Side-chain swaps in a minibinder against a Paenibacillus DUF7674 protein

The target, a DUF7674 family protein from Paenibacillus or possibly one domain of it, has the sequence MIQKEQVMDMIIKACLSYKNRYSIYLKDNYEVGEERLLYVDITDFIDHMFERYQKRCIEELDKVFDCIEELHLNGDDYVKEWATIGFLEIFRTNYYERILSLMNLIFI

The starting binder, 66 residues long, is SIEEEAEEFEIALDELRYIRRRYGSNAEGISPEGFPPSDLSPESKKKWIATIRKVIAIAKALIKAP

This is the structural model for those sequences.
Amino acid sequence: MIQKEQVMDMIIKACLSYKNRYSIYLKDNYEVGEERLLYVDITDFIDHMFERYQKRCIEELDKVFDCIEELHLNGDDYVKEWATIGFLEIFRTNYYERILSLMNLIFI
Amino acid sequence: SIEEEAEEFEIALDELRYIRRRYGSNAEGISPEGFPPSDLSPESKKKWIATIRKVIAIAKALIKAP
Repeated sequence: MIQKEQVMDMIIKACLSYKNRYSIYLKDNYEVGEERLLYVDITDFIDHMFERYQKRCIEELDKVFDCIEELHLNGDDYVKEWATIGFLEIFRTNYYERILSLMNLIFI
Repeated sequence: SIEEEAEEFEIALDELRYIRRRYGSNAEGISPEGFPPSDLSPESKKKWIATIRKVIAIAKALIKAP
């Protein structure tokens, strides 16, 4: 079963454009050997994801959702819950705030 | 339309939330037996897998919407 320590490496495999940003993020936010906070870490990736989306770079994002599907199916209990609450819920909130709210702003 | 697809995503995600609450072992959604629980019927396990795939398919459509 997929464990929480494997999740971000799998996401980077799907979204290679995040690799260098992720290296900087880890350097800035963690010490060597420190336990990873995956629910916090994902927020930086979600920012990157929407930057890519807004630039119309969507091929990687399709692969990211394939990865999230696999995490739901083959993850351990922590990873399965994270794939819904940590990823899909955060994606949904950001899509509403960044994309849908801007489209509706003119007439509210 | 993007609004229709966003609504479909919300409905599918609500179904996933419901399945987690109904069959989860605690409020945090972590089961002592693992998720999905081992006593889930074959039909319920199929529903869980189908719901995940549906949520993912709609999310993919959402990022491709014009």

The site is almost entirely helical. The binder's first helix lies along the target from Glu81 to Met103, its second covers Phe65, Glu69, His72 and their neighbours, and the connecting loop passes Asp77 and Lys80. All structures and outcomes here are computed predictions, not laboratory measurements. Each candidate is made from, and compared with, the best design so far, called the template.

1. For E10S, the model expects binding to rise. Glu10, in the first helix, forms a salt bridge with target Arg92, whereas Ser10 only grazes Arg92 and Tyr96. Binder Ala6 gains packing on Tyr96 and Arg17 on Glu89, while Leu62 loses its contact with Phe91 and its backbone hydrogen bond to Tyr95. A smaller side chain may let the helix settle closer. E10S enters the template.

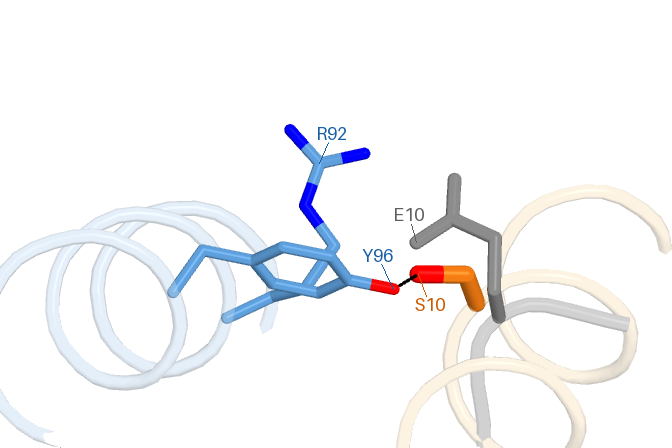
E10S beside target Arg92 and Tyr96, with the old side chain gray, the new one orange and target residues blue. The close-ups each come from a single predicted structure, whose polar contacts are dashed; the discussion ignores those that don't recur across predictions.

2. E28K+F35Y leaves predicted affinity about as it is. Loop position 28 has no lasting target contact with either charge. Phe35 brushes target Asp77 and Lys80, and Tyr35 brushes Lys80, Glu81 and Thr84, so the added hydroxyl finds no firm partner. The template stands.

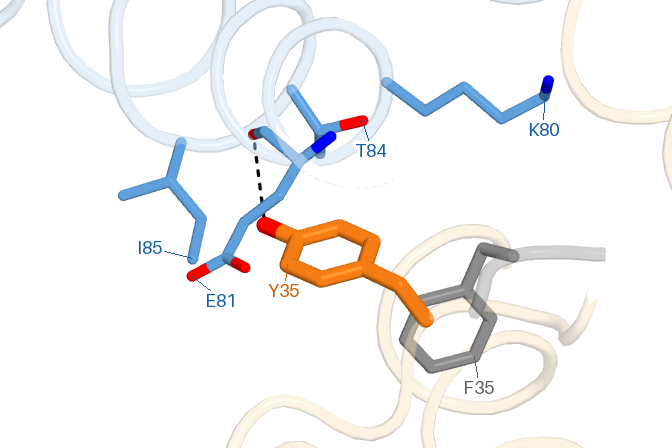
F35Y with target Lys80, Glu81, Thr84 and Ile85.

3. R17E+R53Y registers no real change in computed binding. In the first helix, Arg17 pairs with target Glu89 but sits near the like-charged Arg92; Glu17 still packs on Glu89 but now shares its charge. In the second helix, Tyr53 trades a salt bridge with target Glu69 for packing on Glu69 and Leu73. Binder Arg20 also leaves Thr84. Either the two bridges are worth little or the new packing offsets them. Neither swap is kept.

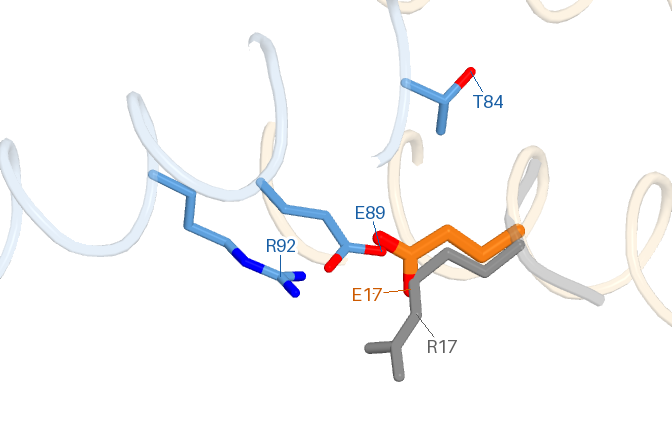
R17E with target Thr84, Glu89 and Arg92.

4. With E33R installed, the binder is predicted to be equivalent. Reversing this loop charge might seem to suit target Asp77 and Glu81, but arginine, like glutamate, hardly reaches them. The template keeps Glu33.

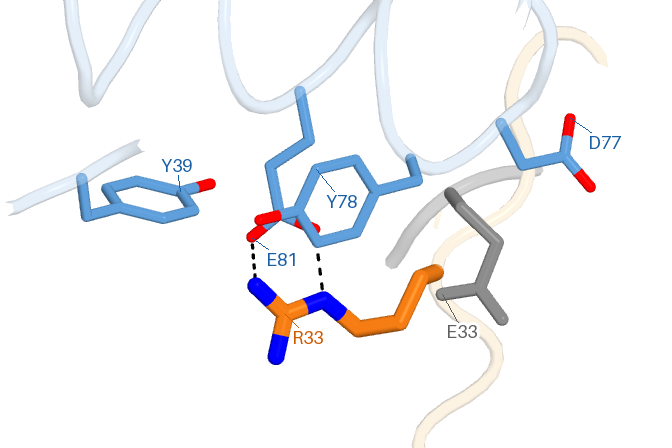
E33R with target Tyr39, Asp77, Tyr78 and Glu81.

5. For I49Y, the model expects binding to fall. Both side chains pack from the second helix against target Leu73, but with tyrosine the binder's Arg20 leaves Thr84 and its Arg53 loses the bridge to Glu69. Candidate 3 tolerates both losses, so they are an incomplete explanation; the larger, more polar ring may simply fit less well. Ile49 stays.

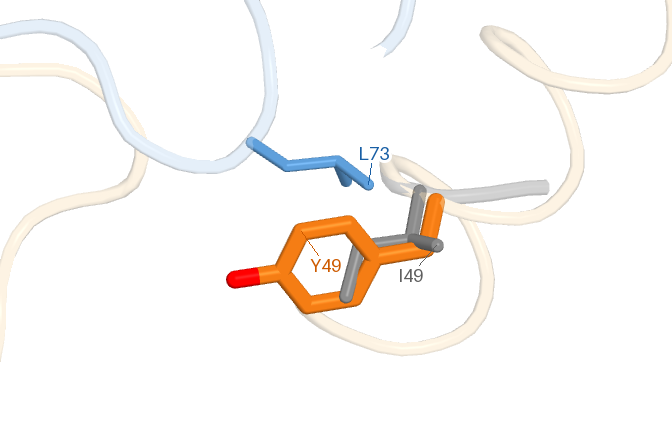
I49Y with target Leu73.

6. P37V improves predicted affinity. Pro37, in the loop, makes no consistent target contact, while Val37 packs on target Lys80, although binder Arg20 loses touch with Thr84. Lysine's long hydrocarbon stem is a plausible partner for valine, and removing proline may also free the loop to approach. P37V joins the template.

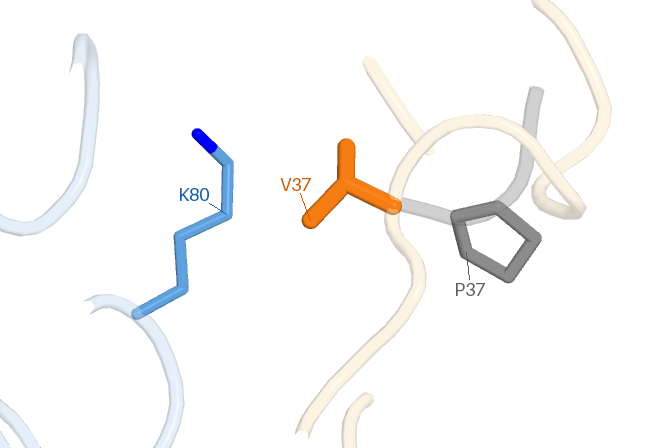
P37V with target Lys80.

7. P66Q brings no appreciable change in modelled binding. The binder's last residue goes from no stable contact to a hydrogen bond with target Arg56. Such a bond at a chain end probably gains little over bonding to water. The swap is not retained.

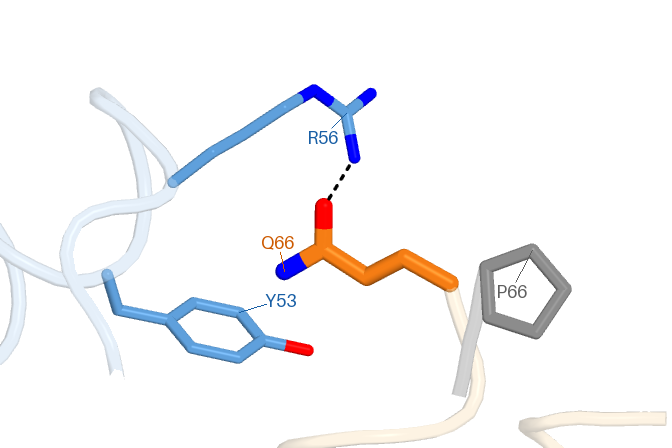
P66Q with target Tyr53 and Arg56.

8. With R17I+I52V installed, the binder is predicted to be superior. Ile17 gives up the salt bridge to target Glu89, escapes the repulsion from Arg92, and packs on Thr84, Ile85 and Glu89. In the second helix, Val52 keeps isoleucine's contact with His72 but not with Glu69. Binder Ser10 gains a backbone hydrogen bond to Arg92, Pro36 and Ser38 engage Asp77, and Val55 leaves Leu88. Nonpolar packing at 17 is a plausible cause, but the two swaps cannot be credited separately. Both enter the template.

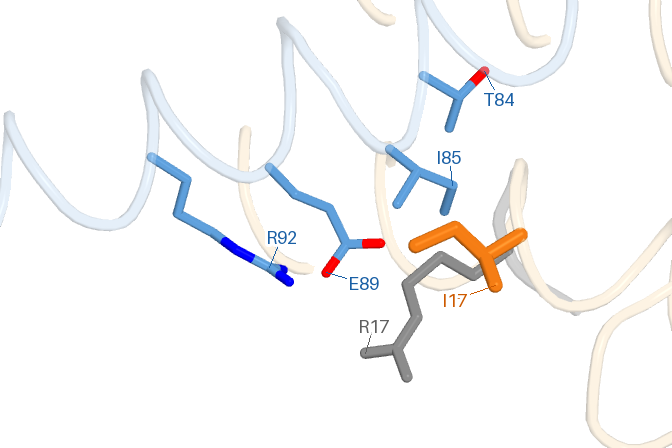
R17I with target Thr84, Ile85, Glu89 and Arg92.

9. For G34L+W48Y, the model expects binding to hold. Leu34 gives the loop a new contact with target Ile85. In the second helix, Tyr48 packs on target His72 and Lys80 as tryptophan does and adds a hydrogen bond to the His72 backbone, while binder Val52 reaches Glu69. Why these additions bring no gain is unclear. The template is unchanged.

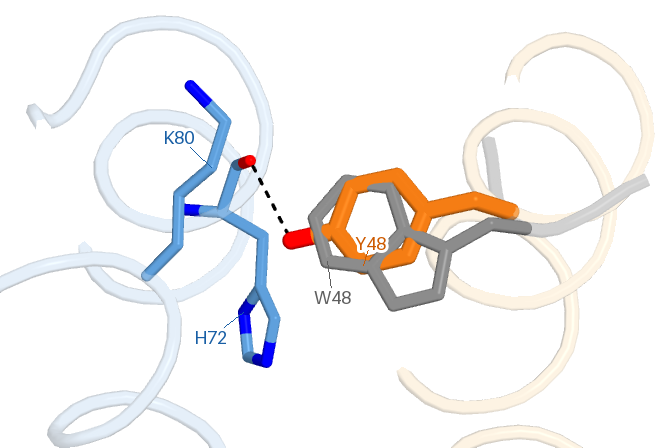
W48Y with target His72 and Lys80.

10. G34L+P66Q leaves computed affinity roughly where it is. Leu34 again meets target Ile85, and Gln66 bonds to target Arg56, but the binder loses Arg20's salt bridge to Glu81 and Ser38's backbone bond to Asp77. Gains and losses may cancel, and neither swap is adopted.

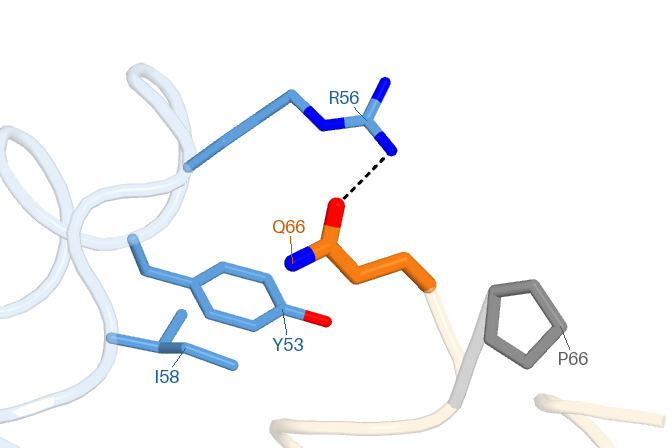
P66Q with target Tyr53, Arg56 and Ile58.

11. P66Q alone, on the current template, shows essentially no change in predicted binding. This time Gln66 only skims target Tyr53, which suggests that its bond to Arg56 is unreliable. Pro66 remains.

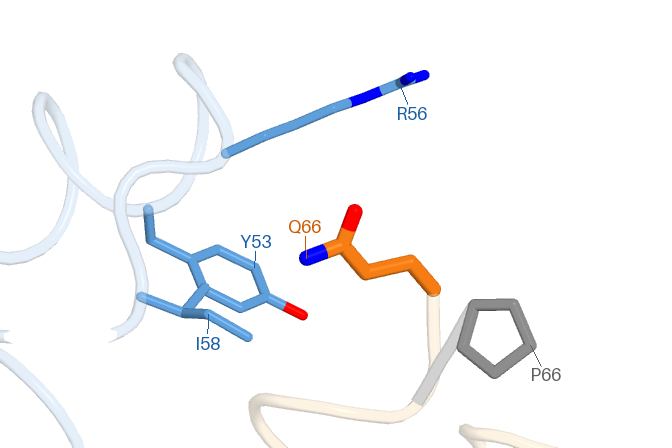
P66Q with target Tyr53, Arg56 and Ile58.

12. With E3K+K60Q installed, the binder is predicted to be far inferior. Lys60, in the second helix, packs on target Asp62 and Phe65 and forms a salt bridge with Asp66; Gln60 keeps Phe65 but offers Asp66 only a hydrogen bond. Near the N-terminus, Lys3 loses glutamate's faint contact with target Leu100 and Asn104, and binder Leu16 leaves Thr84. Removing a positive charge between two aspartates is the likelier cause, though neither swap is tested alone. Both are discarded.

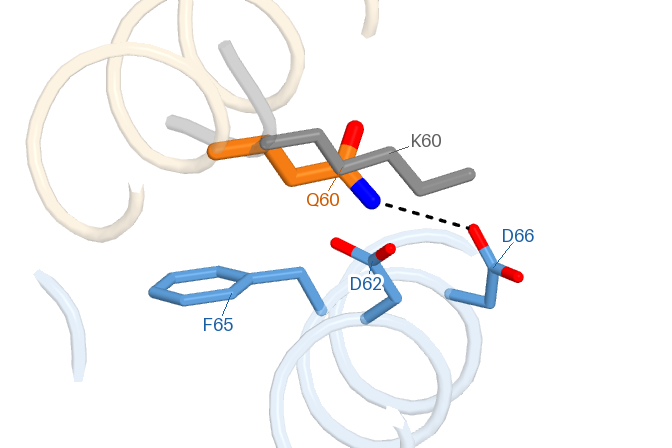
K60Q with target Asp62, Phe65 and Asp66.

13. For L62E+K64R, the model expects binding to fall. Late in the second helix, Leu62 packs on target Tyr95, whereas Glu62 scarcely meets Tyr95 or Tyr53. Arg64 preserves lysine's salt bridge to target Asp62, and binder Ile2 gains Ile99. With the bridge intact, a charge in place of nonpolar packing is the more probable fault. The template stands.

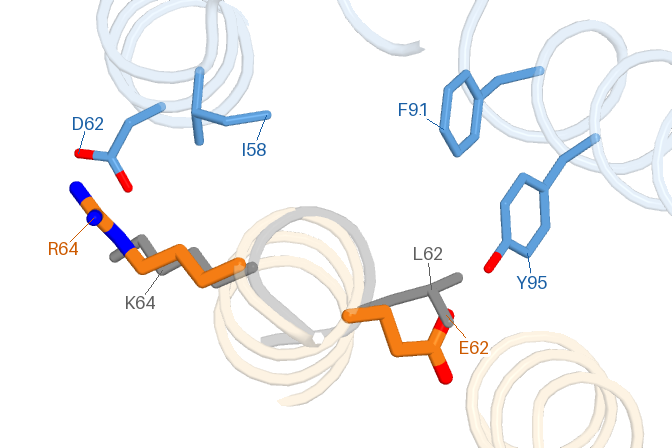
L62E+K64R with target Ile58, Asp62, Phe91 and Tyr95.

14. E7M+D14Q leaves predicted affinity about the same. In the first helix, position 7 stays at the fringe of target Tyr96, and Gln14 forfeits aspartate's salt bridge to Arg92. Binder Ser10 shifts its hydrogen bonding from Arg92 to Tyr96, and Ile17 leaves Glu89. The polar contacts with Arg92 thus appear replaceable. Neither swap is kept.

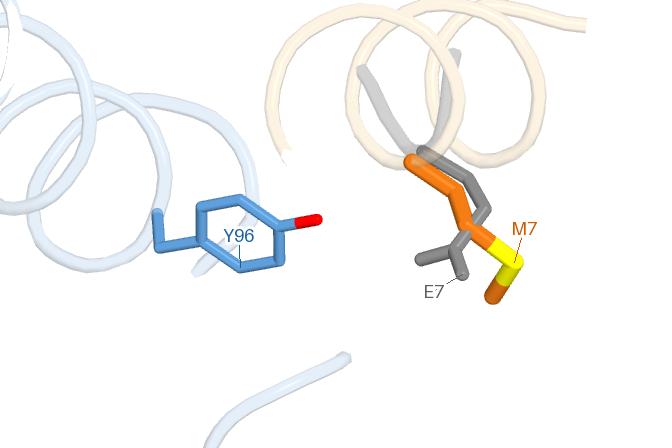
E7M with target Tyr96.

15. I17V+L62Y registers a decrease in computed binding. One carbon shorter than isoleucine, Val17 only grazes target Thr84, Ile85 and Glu89. Tyr62 packs on target Tyr95 and additionally Ile99, but binder Ala6 loses Tyr95. Either thinner packing at 17 or extra bulk at 62 could be responsible, and the template keeps both residues.

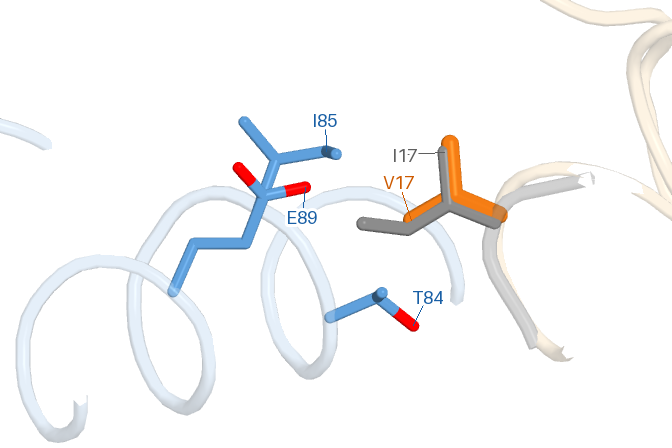
I17V with target Thr84, Ile85 and Glu89.

16. With L62F installed, the binder is predicted to be inferior. Phe62 retains leucine's packing on target Tyr95 and adds Ile99, so the contacts do not explain the decline. Together with the glutamate and tyrosine candidates, it suggests that this spot suits a medium-sized aliphatic side chain. Leu62 stays.

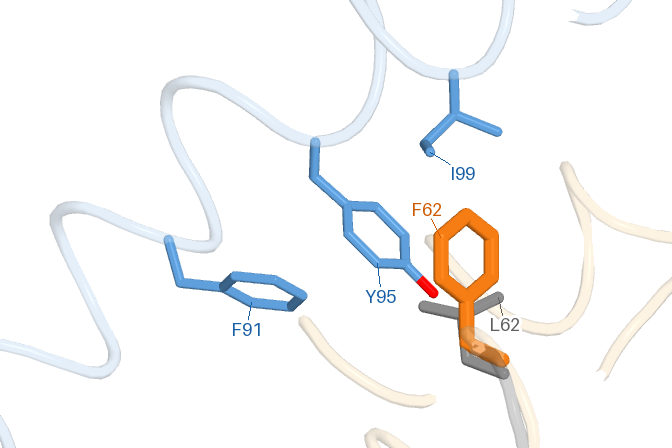
L62F with target Phe91, Tyr95 and Ile99.

The best design is candidate 8, carrying E10S+R17I+P37V+I52V. It is predicted to bind far better than the start, with a confidently modelled interface. Its sequence is SIEEEAEEFSIALDELIYIRRRYGSNAEGISPEGFPVSDLSPESKKKWIATVRKVIAIAKALIKAP

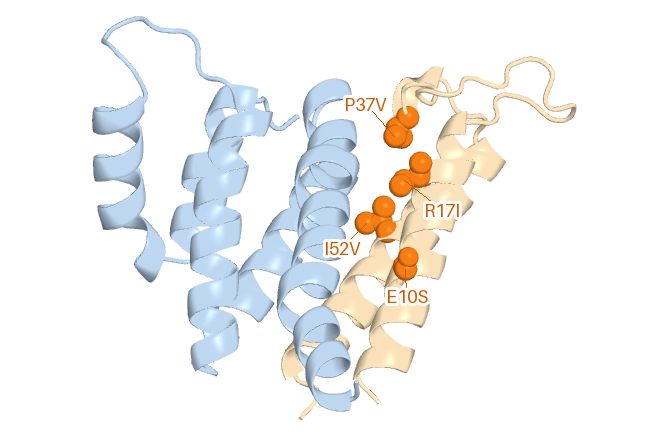
The final complex, with the target pale blue, the binder pale orange and side chains that differ from the start as orange spheres.

The predictions favor a largely nonpolar face on both helices. In the first, binder Ile2, Ala6, Phe9 and Leu13 cover the target from Leu88 to Met103, with a small serine at 10 beside Arg92 and isoleucine at 17 against Thr84 and Ile85. In the second, Trp48, Ile49 and Val52 meet target His72 and Leu73, Ile56, Ala59 and Ile63 surround Phe65, and Leu62 rests on Tyr95. Many of these positions are never varied, so their roles rest on modelled contacts alone. The loop does best with valine at 37 against target Lys80, and positive charges at 60 and 64 complement target Asp66 and Asp62.

The predictions disfavor tyrosine at binder position 49 and phenylalanine at 62. Less certainly, because the swaps come in pairs, they also disfavor glutamate or tyrosine at 62, a shorter side chain at 17, and above all the loss of Lys60. Charge reversals on the loop's periphery and an extra hydrogen bond at the C-terminus bring no predicted benefit.